The target is a DRBM domain-containing protein from Agaricomycetidae.

Target sequence: MAVLQRKNRSDALSWNESTGGPGHAPIWTCKCKIEGEVKGVGTAAHKQDARNIAAEEALKALIDSGWS

Starting minibinder: QRVRRRRRRMSEEEWRRFFEILPRIARKAVAEGDDFVINQILSALVRLVESGRVDPRRVKILLEMIRRMIEKFPGEKFPKEVLERIEEALKRLQ

In silico complex, binder last:
Amino acid sequence: MAVLQRKNRSDALSWNESTGGPGHAPIWTCKCKIEGEVKGVGTAAHKQDARNIAAEEALKALIDSGWS
Amino acid sequence: QRVRRRRRRMSEEEWRRFFEILPRIARKAVAEGDDFVINQILSALVRLVESGRVDPRRVKILLEMIRRMIEKFPGEKFPKEVLERIEEALKRLQ
Repeated sequence: MAVLQRKNRSDALSWNESTGGPGHAPIWTCKCKIEGEVKGVGTAAHKQDARNIAAEEALKALIDSGWS
Repeated sequence: QRVRRRRRRMSEEEWRRFFEILPRIARKAVAEGDDFVINQILSALVRLVESGRVDPRRVKILLEMIRRMIEKFPGEKFPKEVLERIEEALKRLQ
């Protein structure tokens, strides 16, 4: 299947973005992927805020130790 | 006892990941106009150099690459403050 072929082949940075919650103002969950693997997750009322939280976590994970 | 401060280098695996993956992340962030990601990368690189864990010359190369990419897409995608911050970081790495 193409799924295994696609993980981290061409994309060093990619996103999975979704909303949740029952019939209301949405809560965004954004997952920041490094080479196809989720490395950060953020949740917030606004998509960009959720993306920023996920990106910050993912970049810290990429660099390992000197960040936290 | 170990001794001289040769322990500042990252491992070969960390260095490979740093040098091969992070520039690709920056390229994608520049293409998407994502200044938050670029600013996070800048902050991380400065902190890594200040901690003595990475060769400043490698970081300078990466910062220069990011600057060139942003300059090719002037004005609209990024505030001029991003370029100023990159230039300041390069100066601090001298």

All structures and binding effects described here are predicted by computation, not measured in experiments.

## Round 1

What happens when the starting binder, the first parent, takes V49A in helix 2 and the loop edits R53E and E76G?

The predicted effect is strongly negative, leaving no reliable bound structure. The binder's Val49 and Glu76 make no lasting target contact, and its Arg53 only grazes the target's Ser65 and Gly66. Reversing that charge may matter, but the three edits cannot be separated.

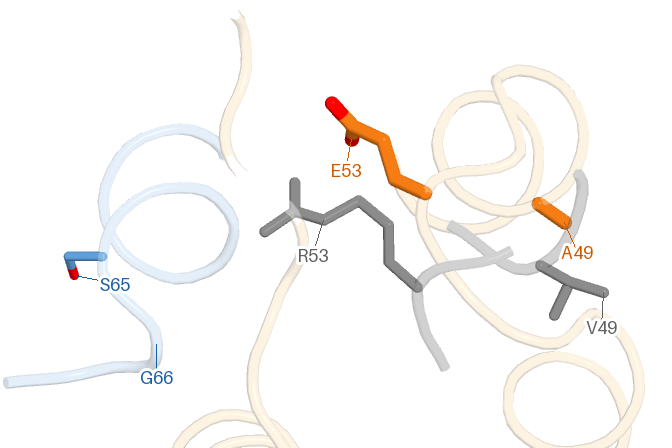
R53E and V49A near the target's Ser65 and Gly66, with old side chains in gray, new ones in orange and target residues in blue. These views use one predicted model apiece and draw its polar contacts as dashes; the text follows the consensus of the predictions, so the two can differ.

## Round 2

How does R47F, in helix 2, affect the complex?

It is predicted to destabilize it severely, and the binder's placement becomes uncertain. The binder's Arg47 only brushes the target's Trp67, so a neighboring aromatic ring evidently does not make phenylalanine a good substitute.

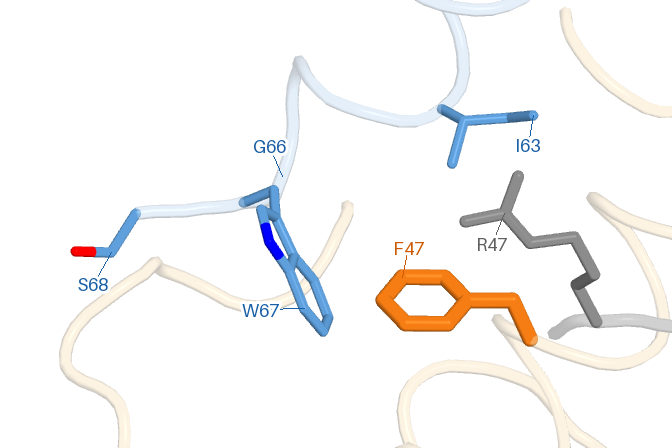
R47F with the target's Ile63, Gly66, Trp67 and Ser68.

## Round 3

What do E14M, I21E and R24K do together in helix 1?

The variant ranks far lower and has no dependable docking position. The parent's Ile21 rests against the target's Glu35 and Leu62, while its Arg24 lies on Ala12 and forms a salt bridge with Glu35. A glutamate at 21 could repel Glu35, though the other edits may contribute.

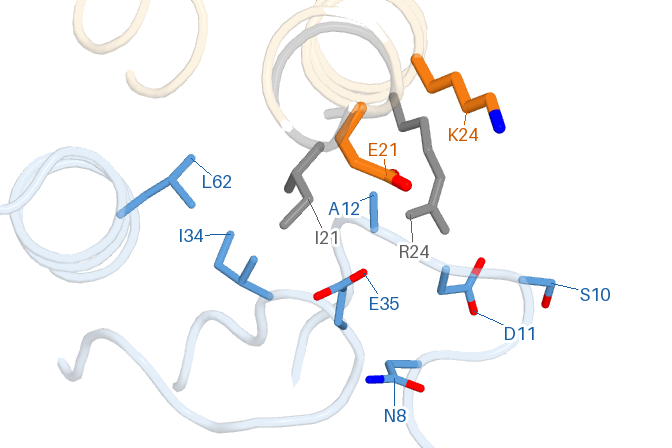
I21E and R24K, overlaid on the parent's pose, near the target's Ala12, Glu35 and Leu62.

## Round 4

What follows from R17V in helix 1?

The modelled interaction gets much weaker, with no well-defined complex. The binder's Arg17 only skims the target's Leu62, which explains little. Valine's poor fit to helices is one possible cause.

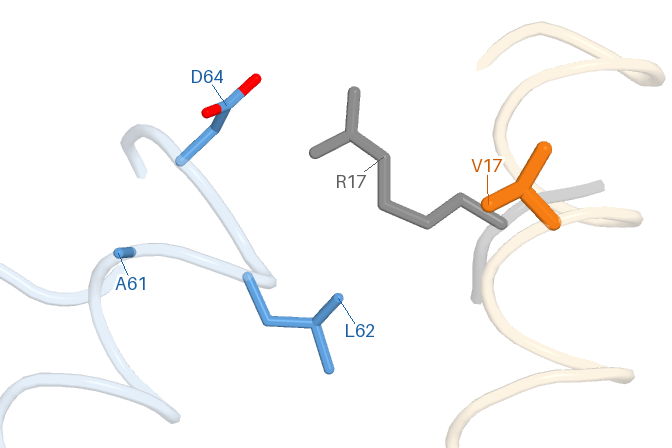
R17V, overlaid on the parent's pose, with the target's Ala61, Leu62 and Asp64.

## Round 5

How does the binder fare with R24K and E32G in helix 1, plus L48F in helix 2?

The set is predicted to weaken binding greatly, and no trustworthy pose emerges. The parent's Arg24 pairs with the target's Glu35, its Glu32 pairs with Arg51, and its Leu48 rests on Ile63. Lysine keeps the charge but has less reach, glycine removes a charge, and phenylalanine adds bulk. Any of these could be responsible.

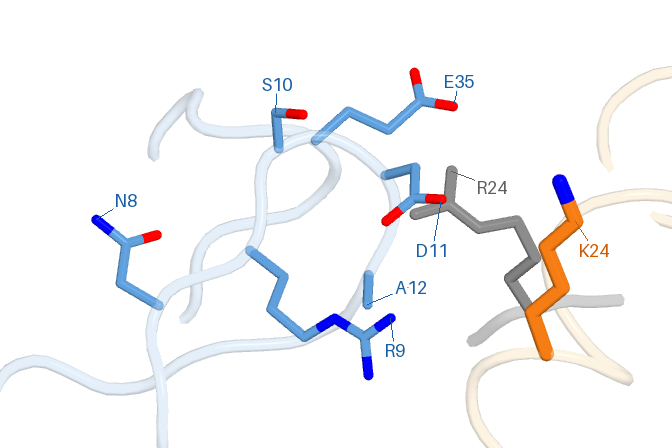
R24K near the target's Asp11, Ala12 and Glu35.

## Round 6

What is the effect of A29L in helix 1 with A44I and R47V in helix 2?

The complex is predicted to be far less stable, its arrangement unresolved. The binder's Ala29 lightly touches the target's Leu13, and its Ala44 sits against Ile63. Enlarging them may crowd the interface, but Arg47, which mattered in round 2, is replaced too.

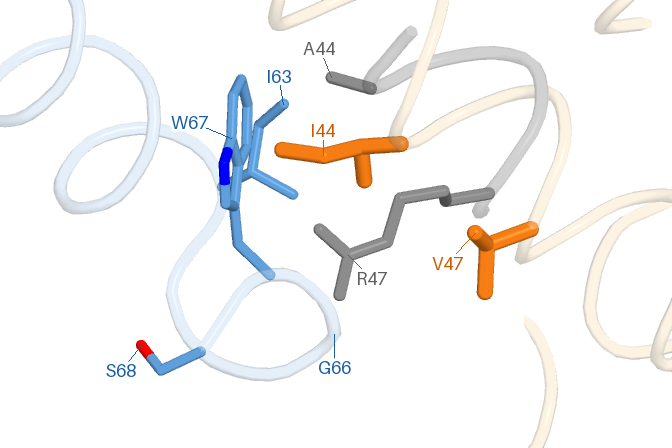
A44I and R47V, overlaid on the parent's pose, near the target's Ile63 and Trp67.

## Round 7

What does E64R, in helix 3, do?

It is predicted to strengthen binding, and the variant becomes the parent. Neither side chain at binder position 64 makes a lasting target contact, so the charge reversal presumably acts indirectly.

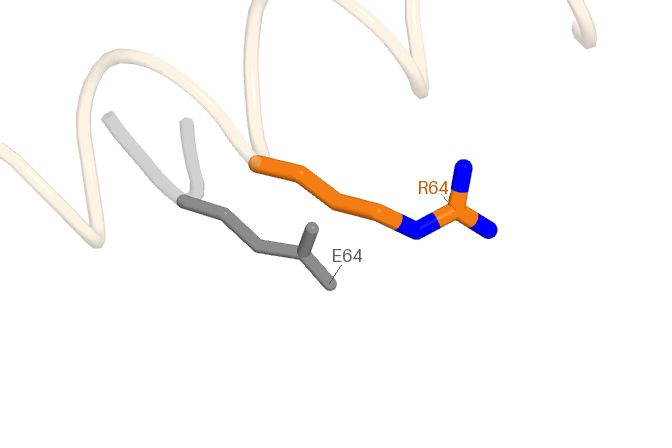
E64R, with no target residue near enough to show.

## Round 8

How does F36Y, in helix 2, compare with the parent?

It ranks much lower and cannot be placed reliably. The binder's Phe36 lies against the target's Asn52 and Ala55. Tyrosine adds only a hydroxyl, which this spot may have no room for.

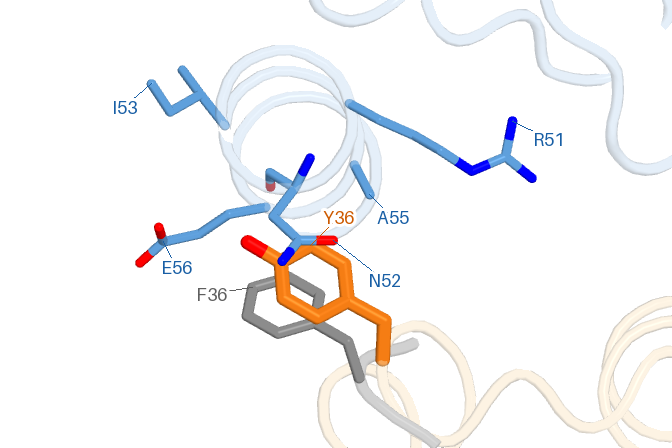
F36Y, overlaid on the parent's pose, near the target's Asn52 and Ala55.

## Round 9

What comes of K28Y in helix 1?

The modelled interaction weakens sharply, and the binding mode is left in doubt. The binder's Lys28 forms a salt bridge with the target's Asp11, lies along Leu13 and hydrogen-bonds to its backbone. Tyrosine lacks both the charge and the flexibility that probably allow this combination.

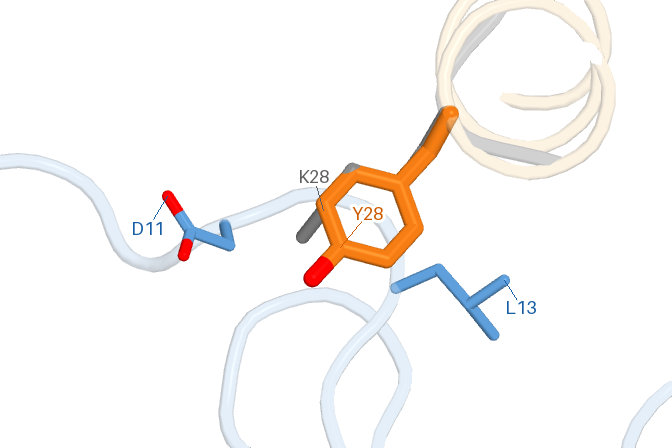
K28Y, overlaid on the parent's pose, with the target's Asp11 and Leu13.

## Round 10

What does the loop edit R8L do?

Its predicted effect is heavily negative, with no credible bound arrangement. The binder's Arg8 has no persistent target contact, so the contacts do not explain this.

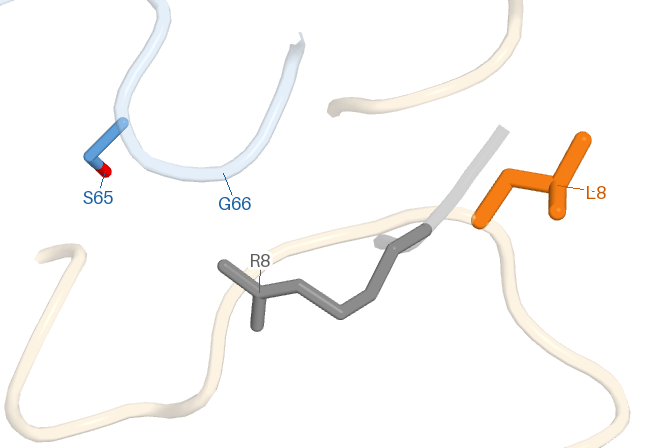
R8L, overlaid on the parent's pose, with the target's Ser65 and Gly66.

## Round 11

What happens with F36V in helix 2?

It is predicted to destabilize the complex greatly, leaving the docking uncertain. The binder gives up the ring that meets the target's Asn52 and Ala55. Valine is smaller, but branches next to the backbone, which may suit this helical position poorly.

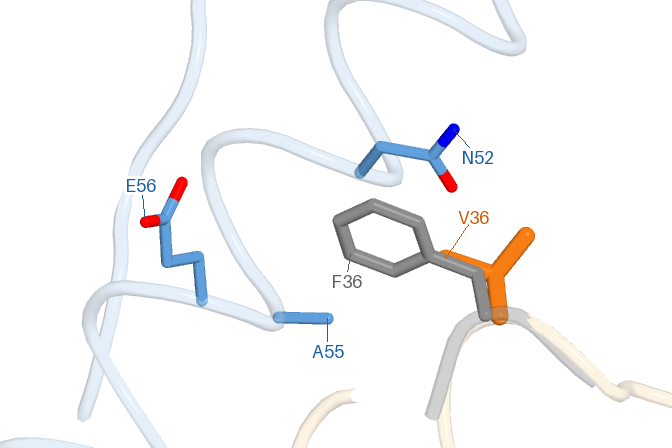
F36V, overlaid on the parent's pose, with the target's Asn52, Ala55 and Glu56.

## Round 12

How does Q40F, in helix 2, change the prediction?

The modelled interaction becomes far weaker, and no pose is convincing. The binder's Gln40 leans on the target's Glu56. A rigid ring may be too bulky against this target helix.

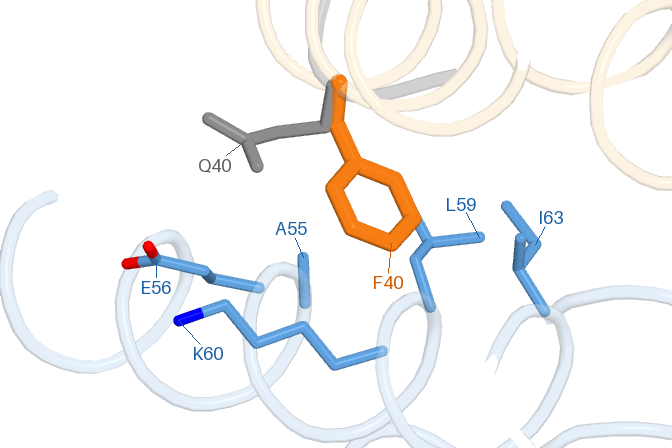
Q40F, overlaid on the parent's pose, near the target's Glu56 and Leu59.

## Round 13

What results from F18L in helix 1, Q40A in helix 2 and the loop edit D55A?

Together they are predicted to stabilize the complex, and all three enter the parent. The binder's Leu18 keeps the nonpolar contacts that Phe18 makes with the target's Leu62 and Ile63. Its Ala40 gives up the target's Glu56 and just reaches Leu59, while binder position 55 stays out of steady contact. Smaller side chains may fit better, but no single edit can be credited.

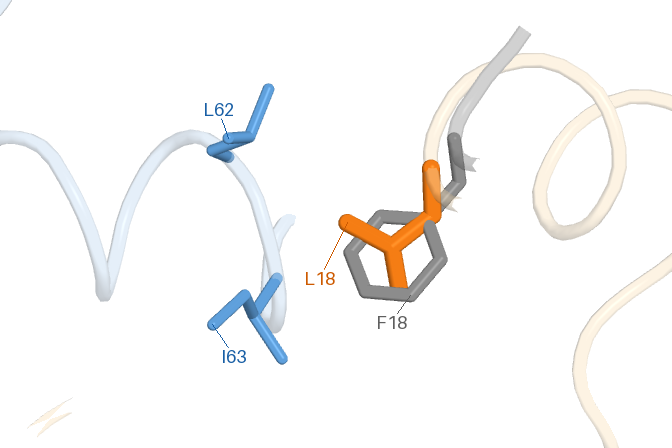
F18L with the target's Leu62 and Ile63.

## Round 14

How do the loop edit R7F and the helix 1 edits I21D and K28L fare?

The variant ranks far below the parent, without a reliable pose. The binder's Ile21 nestles among the target's Ala12, Ile34, Glu35 and Leu62, a largely nonpolar site that probably disfavors aspartate. Leucine at 28 cannot keep the salt bridge to the target's Asp11. Either could explain the drop, and a role for R7F is not excluded.

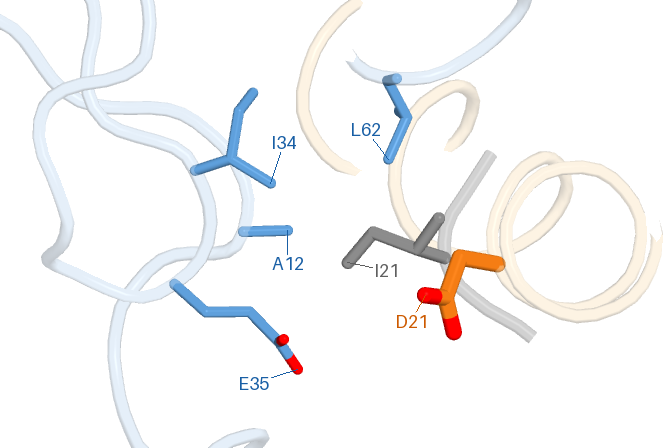
I21D, overlaid on the parent's pose, with the target's Ala12, Ile34, Glu35 and Leu62.

## Round 15

What does F36G do in helix 2?

The modelled interaction gets stronger, so this edit is carried forward. The binder's Gly36 retains only a faint contact with the target's Asn52, and its Glu32 loses the salt bridge to Arg51. In exchange, the binder's Val37 now rests on the target's Leu13, and its Ala40 on Leu59. Removing the side chain may let the helix settle closer, which tyrosine and valine, tried on an earlier parent, might not allow.

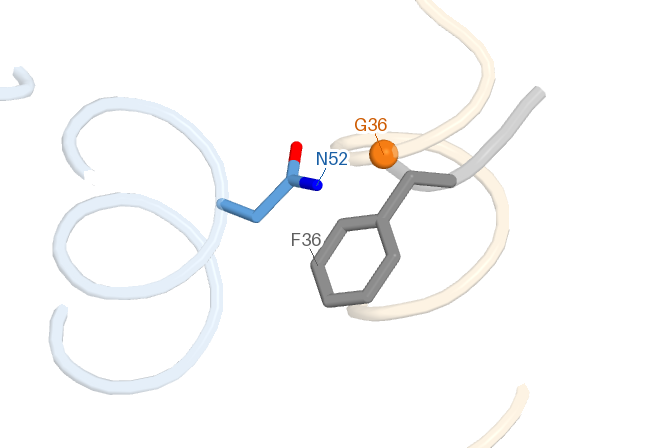
F36G with the target's Asn52.

## Round 16

What is the effect of the loop edit P74G?

The predicted effect is about neutral, and the parent stays. Neither residue at binder position 74 holds a target contact. The binder's Ile21 loses its contact with the target's Ala12, at no evident cost.

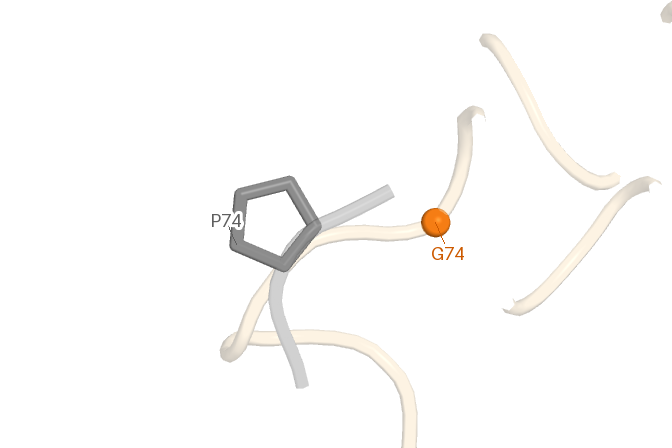
P74G, with the parent overlaid on the new pose and no target residue near enough to show.

## Round 17

How does A29V, in helix 1, affect the complex?

It is predicted to weaken binding substantially. Like alanine, the valine only grazes the target's Leu13, but the packing shifts around it. The binder's Val37 moves from the target's Leu13 to Ala55, its Ala40 leaves Leu59, and its Ile21 leaves Ala12. The added bulk seems to undo the fit gained in round 15.

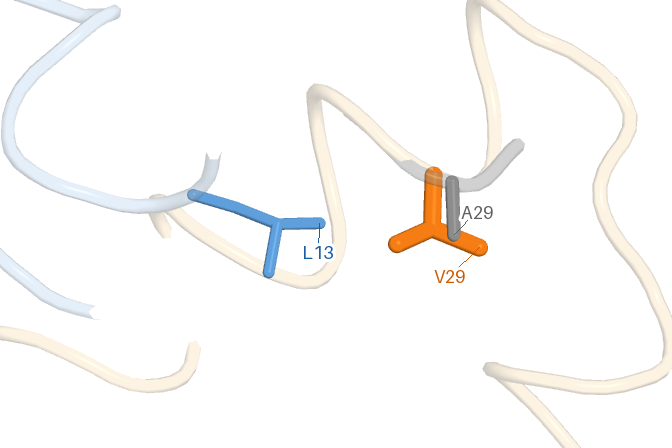
A29V with the target's Leu13.

## Round 18

What do L22I in helix 1 and A44Y and L48E in helix 2 do together?

Their predicted effect is severely negative, with no dependable complex. The binder's Leu22 lightly touches the target's Leu59 and Leu62, while its Ala44 and Leu48 both cover Ile63. A large ring and a charge probably suit that nonpolar spot badly, though no edit is isolated.

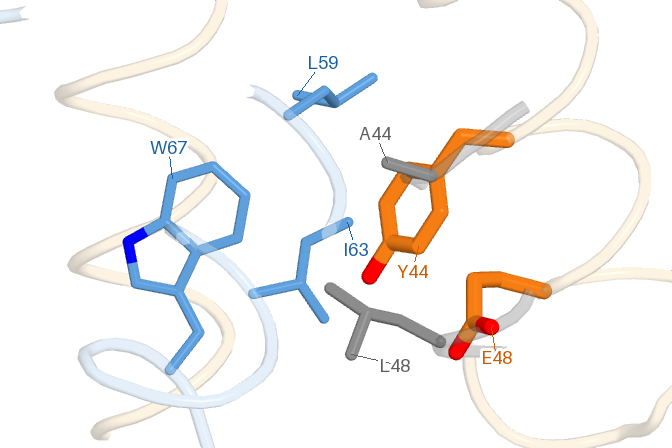
A44Y and L48E with the target's Leu59, Ile63 and Trp67.

## The best design

The round 15 design is the best overall. It carries F18L, F36G, Q40A, D55A and E64R, has a confidently predicted interface, and ranks far higher than the start.

Final sequence: QRVRRRRRRMSEEEWRRLFEILPRIARKAVAEGDDGVINAILSALVRLVESGRVAPRRVKILLRMIRRMIEKFPGEKFPKEVLERIEEALKRLQ

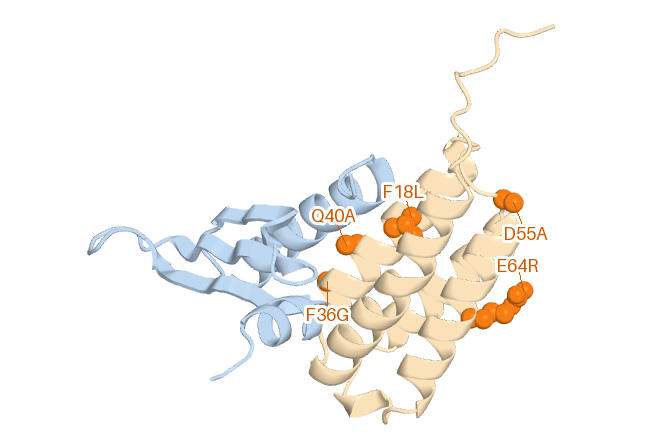
The final complex, with the target in pale blue, the binder in pale orange and side chains that differ from the start as orange spheres.

## What this target wants

The predictions favor aliphatic side chains over two nonpolar patches. The binder's Ile21, Ile25 and Val37 cover the target's Ala12, Leu13, Trp15 and Ile34. Its Leu18, Ala40, Ile41, Ala44 and Leu48 meet the target helix bearing Ala55, Leu59, Leu62 and Ile63.

Charged residues line the edges. The binder's Arg24 pairs with the target's Glu35, Asp34 with Arg51, and Arg53 with Asp64, while its Lys28 and Arg53 hydrogen-bond to the backbones of the target's Leu13 and Ile63. The binder's Arg47 appears worth keeping despite lying against the target's like-charged Lys60.

Small residues are favored where the fit seems tight: glycine at binder position 36, and alanine at 29, 40 and 44. The predictions argue against bulk there, acids at 21 or 48, and uncharged replacements for Lys28, although the evidence at 21, 44 and 48 comes only from combined edits. They also favor keeping the binder's Arg8 and Arg17, even though these make little or no target contact.